# A minibinder against a universal stress protein from Dyella

## The starting interface

The starting design is a 70-residue minibinder that sets two helices and a short strand against a universal stress protein from Dyella. All structures and binding changes described here come from a computational model that evaluates predicted interfaces, and none is measured.

Target sequence: MANRLLVLYDGSADTRRAVEEALELAAEVHASLFVLAIRLEEEAVSAVEVGERLTQDLVGFAHQGTPLGVDVDASYLDAPTPDLLQQILLAHGIDRIIMGRPEGGASRTNTLLLKALHDDCSIPITVVG

Starting binder: SEEEKKEIYRELFLQYMTLNQELLEAKEEGDEEKIKEIESLLSIYRKILSKGNNVFPVFLRYTGNKWREV

In silico complex, binder last:
Amino acid sequence: MANRLLVLYDGSADTRRAVEEALELAAEVHASLFVLAIRLEEEAVSAVEVGERLTQDLVGFAHQGTPLGVDVDASYLDAPTPDLLQQILLAHGIDRIIMGRPEGGASRTNTLLLKALHDDCSIPITVVG
Amino acid sequence: SEEEKKEIYRELFLQYMTLNQELLEAKEEGDEEKIKEIESLLSIYRKILSKGNNVFPVFLRYTGNKWREV
Repeated sequence: MANRLLVLYDGSADTRRAVEEALELAAEVHASLFVLAIRLEEEAVSAVEVGERLTQDLVGFAHQGTPLGVDVDASYLDAPTPDLLQQILLAHGIDRIIMGRPEGGASRTNTLLLKALHDDCSIPITVVG
Repeated sequence: SEEEKKEIYRELFLQYMTLNQELLEAKEEGDEEKIKEIESLLSIYRKILSKGNNVFPVFLRYTGNKWREV
């Protein structure tokens, strides 16, 4: 039985929707939700300003969890490697990963996640959206 | 020591996220004076976002209307 779900959040509409759907799913199955905010590297964009926005958004998601009875776990990573992401996934007892369907093309966050999982990580993925 | 640095970073990140919670609440109340005060305080913590996040990842849980280290 799933006890702890994880979703990545990069500030995009696609991942925001994935977090919101993950909150509803966590409520339905009585799991906690780990929202892992990540900054993707981008030229001409302030890393600190992006990090501030992402971490502020984590507060909003945690507040959304309260009326649903969902505990929200949160962390922020600045441009993580696939290896670091895999380390975190394996260390935190994640039972299932929620992945958003990209609307307008390739998702760098989904690519990062799939790279983190491609070898010896067998955590199941549920696609939403 | 490295363990002491990890604990200090964890405490600072917890404080940072607590300030972000207070900011959201001040925005919901429309308290412009409090918003400006909190945004000023948050600027002190900005370097936390680029130092140690990947070296000392911090994991928090939001329960009981508070962030707690897990």

The binder's helices lie against a target helix. From the first, Tyr16, Met17 and Leu24 meet the target between Thr55 and His63, while Arg46 on the second forms a salt bridge with target Glu52. A binder loop then crosses the target's sheet and places Phe59 among target Phe34, Ser75, Ile88 and His92. The binder strand that follows pairs with the edge of that sheet, through backbone hydrogen bonds from Leu60 and Tyr62 to target Ala74 and Val72.

Each round edits the best design so far, called the parent sequence, and is compared with it. Edited positions always belong to the binder.

## The helical face and adjoining loop

Round 1 introduces arginine in place of Met17, methionine in place of Leu24 and aspartate in place of Asn54. This variant is predicted to lose much of its affinity, and it has no reliable pose. In the parent, Met17 packs against target Thr55 and Leu58, Leu24 against Val59 and His63, and Asn54 hydrogen-bonds to the backbone of Asp78. A new charge at the nonpolar patch or beside the acidic Asp78 could be costly, but the edits cannot be separated.

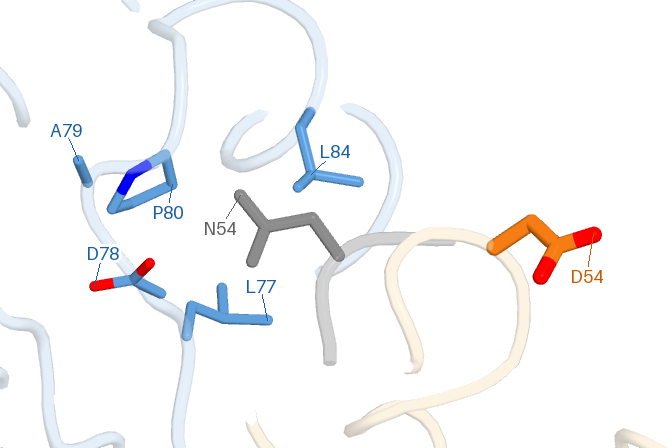
Aspartate in place of Asn54, overlaid on the parent pose near target Asp78 and Leu84, with the old side chain gray, the new one orange and target residues blue. Dashes in these pictures mark polar contacts in a single prediction; the discussion ignores those that don't recur across predictions.

In round 2, the binder with glutamate in place of Arg46 is a far weaker predicted binder than the parent sequence. Arginine packs on target Val48 and pairs with Glu52, whereas glutamate puts a negative charge beside that same acid. Met17 and Leu24 also lose packing on the target helix, suggesting that the repulsion unsettles the wider helical face.

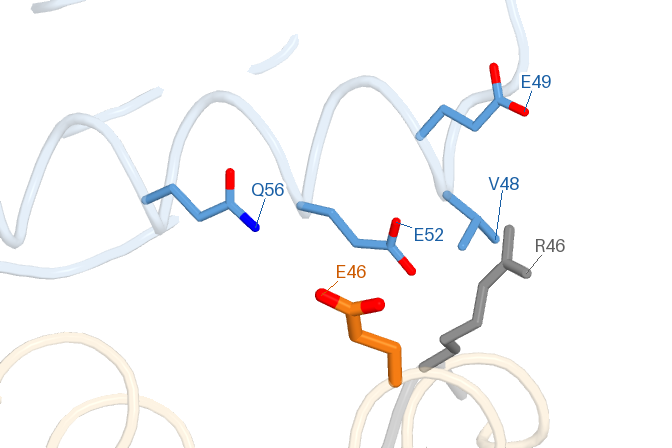
Glutamate in place of Arg46, near target Val48 and Glu52.

With asparagine in place of Tyr16, the round 3 binder is expected to hold the target much more loosely. Tyrosine packs on target Thr55 and hydrogen-bonds to it. Asparagine is also polar but seems too short to do either, making only glancing contact, and Leu24 slips off target Val59.

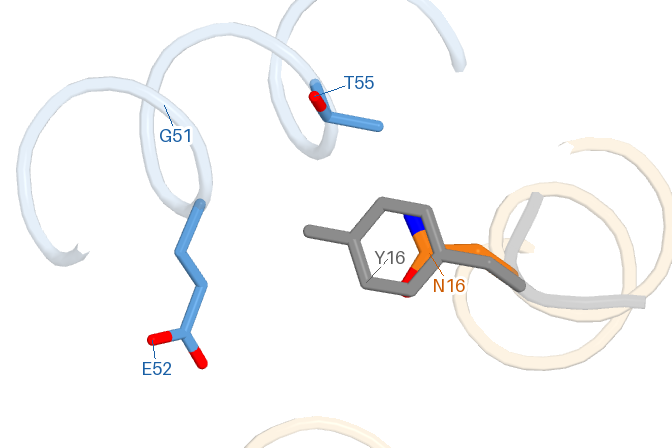
Asparagine in place of Tyr16, near target Glu52 and Thr55.

## The strand and its flanking loops

Round 4 tests phenylalanine in place of Arg61, and the predicted outcome is a large loss of affinity. No dependable pose emerges. Arginine packs against target Asp71 and Asp73 and forms a salt bridge with the latter, despite the nearby positive charge of target Arg4. An uncharged ring is probably a poor partner for this acidic edge.

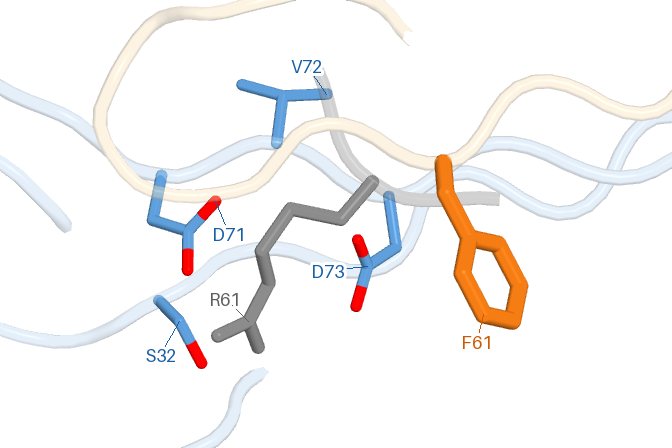
Phenylalanine in place of Arg61, near target Asp71 and Asp73.

In round 5, the computed effect of glutamate in place of Leu60 is strongly detrimental, and the binder's placement becomes uncertain. Leucine bonds to target Ala74 through its backbone, which glutamate could also do, so the contacts do not explain the result. A charged side chain may support the strand less well.

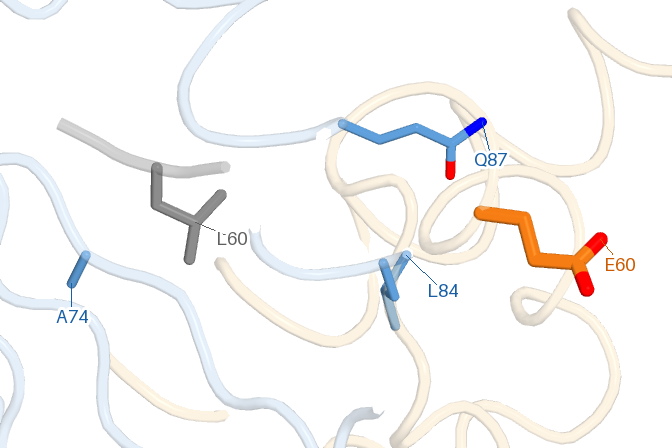
Glutamate in place of Leu60, overlaid on the parent pose near target Ala74, Leu84 and Gln87.

Round 6 combines asparagine in place of Tyr16 with tyrosine in place of Arg61. Following these edits, the binder is predicted to bind far more weakly, with no settled pose. They remove both the ring that meets target Thr55 and the charge that pairs with Asp73. The asparagine edit is already damaging alone, so the cost of Tyr61 is unknown.

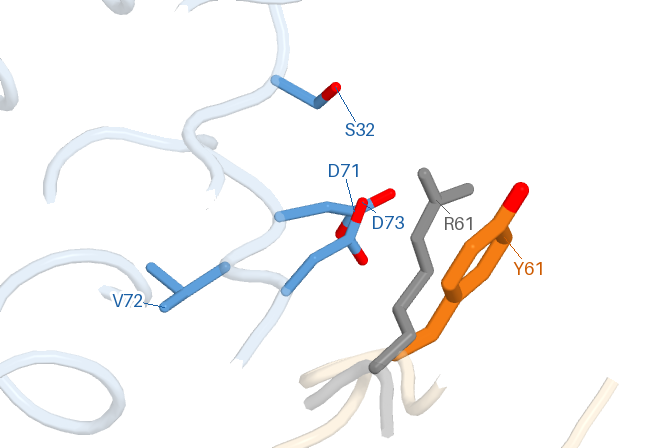
Tyrosine in place of Arg61, overlaid on the parent pose near target Asp71 and Asp73.

The round 7 variant, with glutamine in place of Met17 and serine in place of Phe59, drops sharply in predicted affinity. The model cannot place it with confidence. Serine is too small to fill the space by target Phe34, Ile88 and His92, and glutamine brings a polar tip toward target Leu58. Either could account for the loss.

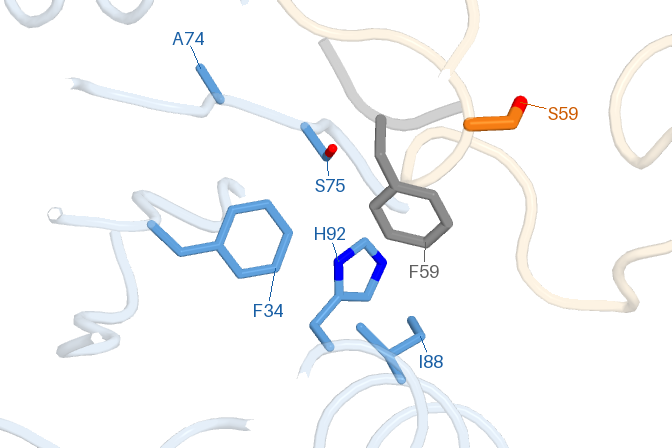
Serine in place of Phe59, near target Phe34, Ile88 and His92.

In round 8, the binder with isoleucine in place of Val70 is a stronger predicted binder than the parent sequence. Valine, at the end of the chain, has no lasting target contact, while isoleucine packs on target Asp73. Its extra carbon probably supplies the reach. This design becomes the parent.

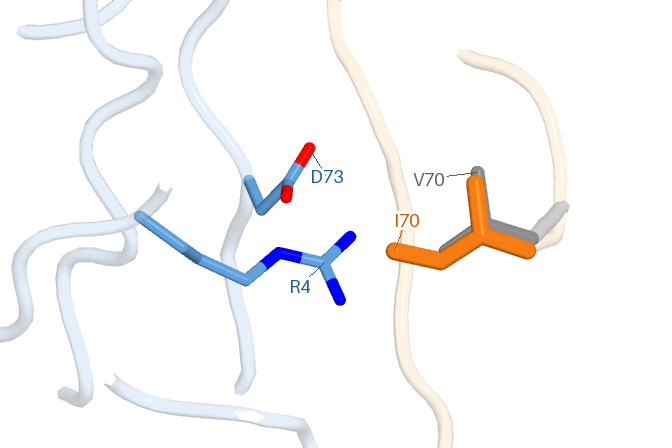
Isoleucine in place of Val70, near target Arg4 and Asp73.

## Along the first helix

With glutamate in place of Met17, the round 9 binder is modelled to bind far more loosely and lacks a trustworthy pose. Methionine packs on target Leu58 in the current parent, and burying a carboxylate there is likely expensive. A need for nonpolar character also fits the arginine and glutamine variants, although only glutamate is tested alone.

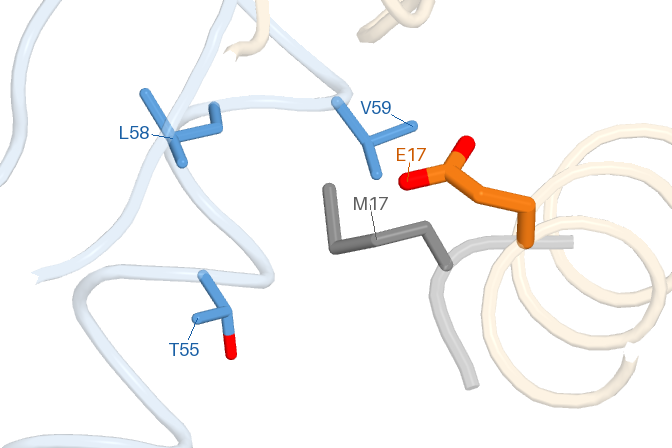
Glutamate in place of Met17, overlaid on the parent pose near target Thr55, Leu58 and Val59.

Round 10 tests glutamine in place of Asn20, and the prediction is essentially no change in affinity. Asparagine only grazes the target helix. The longer glutamine hydrogen-bonds to target Thr55 and the backbone of Glu52, and packs on Gln56. These bonds may merely replace bonds to water, and the edit is not kept.

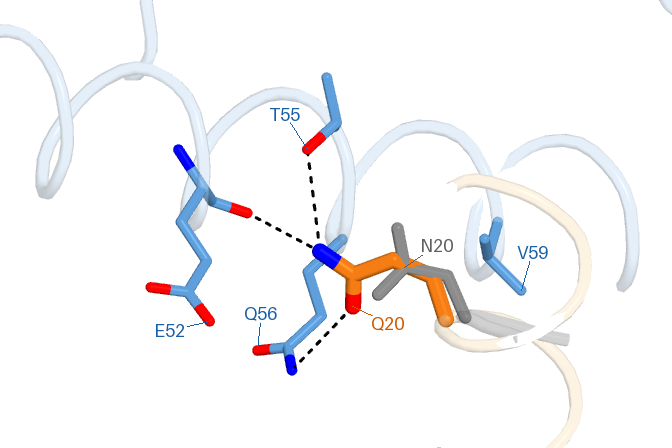
Glutamine in place of Asn20, near target Glu52, Thr55 and Gln56.

In round 11, the modelled effect of isoleucine in place of Glu25 is about neutral. Neither side chain makes steady contact with the target, which probably explains why so large a change in chemistry matters so little. The parent is retained.

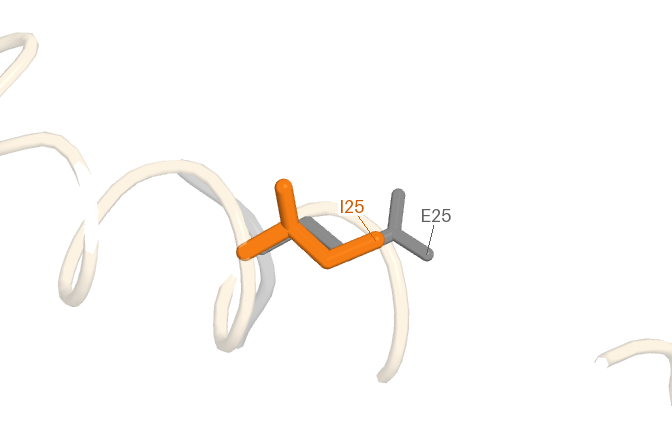
Isoleucine in place of Glu25, with no target residue close enough to draw.

## Contacts on the target's helix and sheet

Round 12 brings phenylalanine in place of Tyr16, leucine in place of Asn54 and threonine in place of Ile70. After these edits, the binder is expected to bind more weakly. Phenylalanine lacks the hydroxyl that bonds to target Thr55, leucine gives up the contacts with Asp78 and Leu84, and threonine only brushes Asp73. Elsewhere, Met17 and Asn20 take over from Leu24 on target Val59, and the second helix loses some packing. No single edit can be assigned the decline.

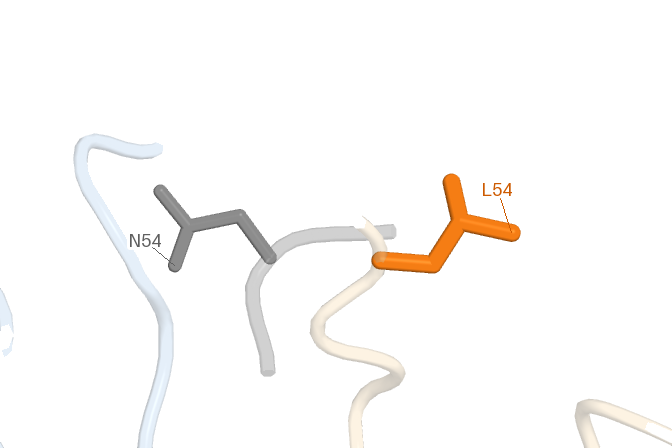
Leucine in place of Asn54, with the parent overlaid on the new pose and no target residue close enough to draw.

The round 13 variant, with histidine in place of Phe59 and threonine in place of Arg61, loses a great deal of predicted affinity. It also sits in a different pose. Histidine leaves the Phe59 pocket for target Leu77, Asp78 and Leu84, while threonine hydrogen-bonds to target Ser75 and the Ala74 backbone. These new contacts apparently do not make up for the vacated pocket and the missing salt bridge to Asp73.

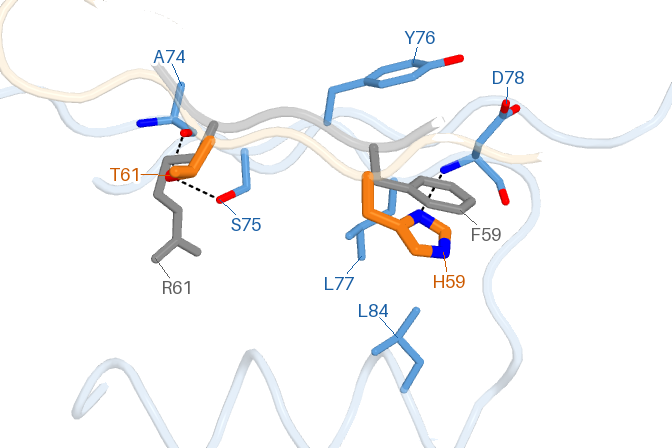
Histidine in place of Phe59 and threonine in place of Arg61, with the parent overlaid on the new pose, near target Ala74, Ser75, Leu77 and Asp78.

In round 14, the binder with glutamate in place of Phe13, methionine in place of Glu28 and lysine in place of Arg46 is computed to be much weaker than the parent sequence. Its pose is unresolved. In the parent, Phe13 packs on target Tyr76, and Glu28 just reaches His63. Lysine preserves the positive charge facing target Glu52, which makes the loss of the Phe13 ring a plausible cause, though an unproven one.

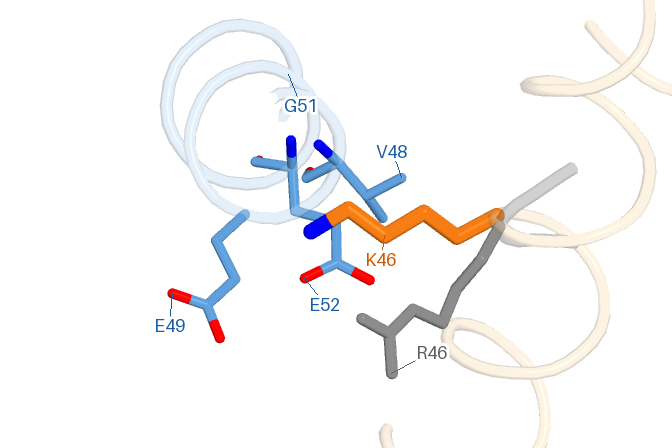
Lysine in place of Arg46, overlaid on the parent pose near target Val48 and Glu52.

## The connecting loop and its surroundings

With glutamine in place of Asn20 and proline in place of Asn53, the round 15 binder is predicted to bind the target more tightly. Glutamine makes the same contacts as in round 10, and proline packs on target Tyr76, as asparagine does in the parent. Binder Gln21 gains contact with target Val59, while Phe13 leaves Tyr76. Because glutamine alone is neutral, the gain probably comes from proline or from the pairing, perhaps through a stiffer loop. Both edits are carried forward.

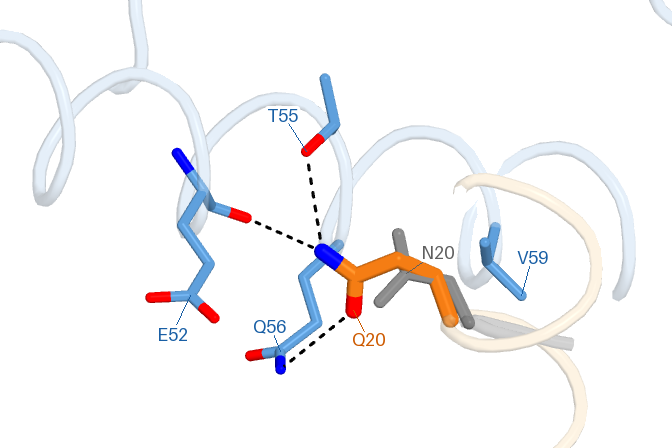
Glutamine in place of Asn20, beside target Glu52, Thr55, Gln56 and Val59.

Round 16 tests lysine in place of Thr63, with little predicted change in affinity. Threonine has only slight contact with target Asp71 in this parent, whereas lysine packs on it and forms a salt bridge. Binder Gln21, however, loses target Val59. That loss, or the cost of pinning a flexible side chain, may offset the new bridge, and threonine stays.

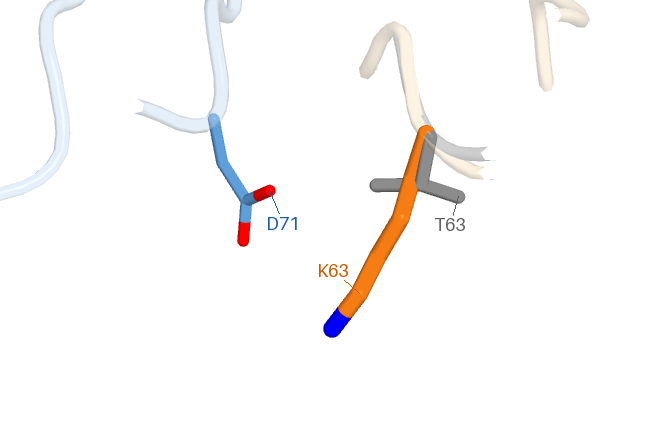
Lysine in place of Thr63, next to target Asp71.

Round 17 introduces glutamate in place of Ile8, phenylalanine in place of Gly52 and lysine in place of Asn54. Their combined effect on predicted binding is favorable. None of the new side chains touches the target steadily, and the Asn54 contacts with Asp78 and Leu84 disappear, so direct contacts do not explain the gain. The helical face rearranges: Phe13 and Gln20 pack on target Thr55, and Met17 reaches Val59, while Tyr16 leaves Thr55 and Gln20 loses its bond to the Glu52 backbone. The effect may be indirect, and all three edits are kept.

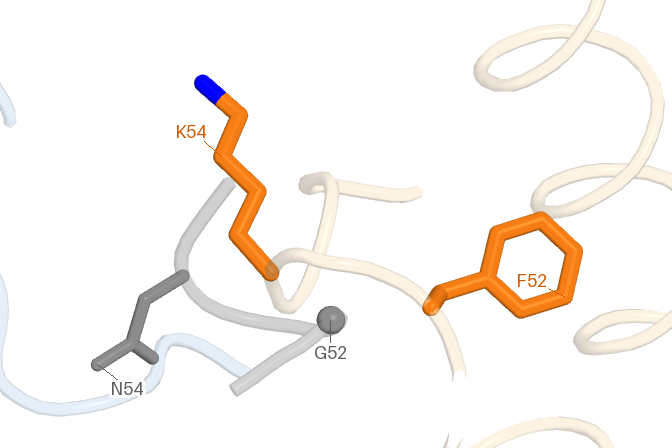
Lysine in place of Asn54 and phenylalanine in place of Gly52, with the parent overlaid on the new pose and no target residue close enough to draw.

## The resulting complex

The round 17 design is the best overall, with a confidently modelled interface and far stronger predicted binding than the start. It carries Glu8, Gln20, Phe52, Pro53, Lys54 and Ile70.

Final binder: SEEEKKEEYRELFLQYMTLQQELLEAKEEGDEEKIKEIESLLSIYRKILSKFPKVFPVFLRYTGNKWREI

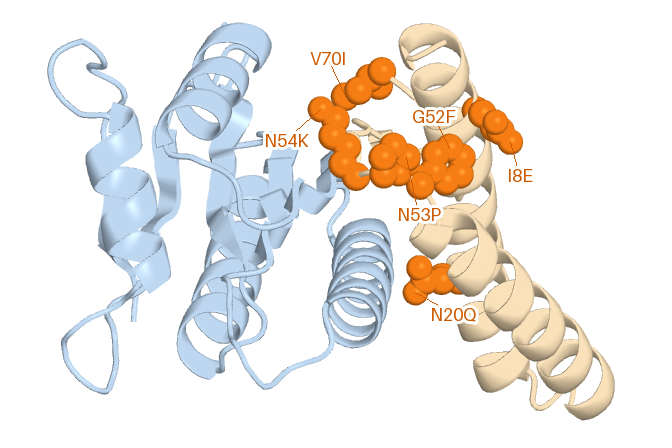
The whole final complex, with the target pale blue, the binder pale orange and the side chains that differ from the start as orange spheres.

## What the target wants

On the target's helix, the predictions favor nonpolar cover for Thr55, Leu58 and Val59, supplied by binder Phe13, Met17, Leu24 and Trp67, together with Arg46 opposite target Glu52. A large ring at binder position 16 is preferred to a short polar side chain, although the final design does without its bond to Thr55.

At the sheet, they favor backbone bonds from binder Val58, Leu60 and Tyr62 to target Ser75, Ala74 and Val72, with Arg61 and Ile70 against target Asp73. Binder Phe59 appears well suited to the pocket by target Phe34, Ile88 and His92, though it is never edited alone. Proline fits at binder position 53, and position 54 need not touch the target.

The predictions disfavor acidic side chains at binder positions 17, 46 and 60, and an aromatic ring in place of Arg61. Added hydrogen bonds or salt bridges, as at positions 20 and 63, do not by themselves improve predicted binding.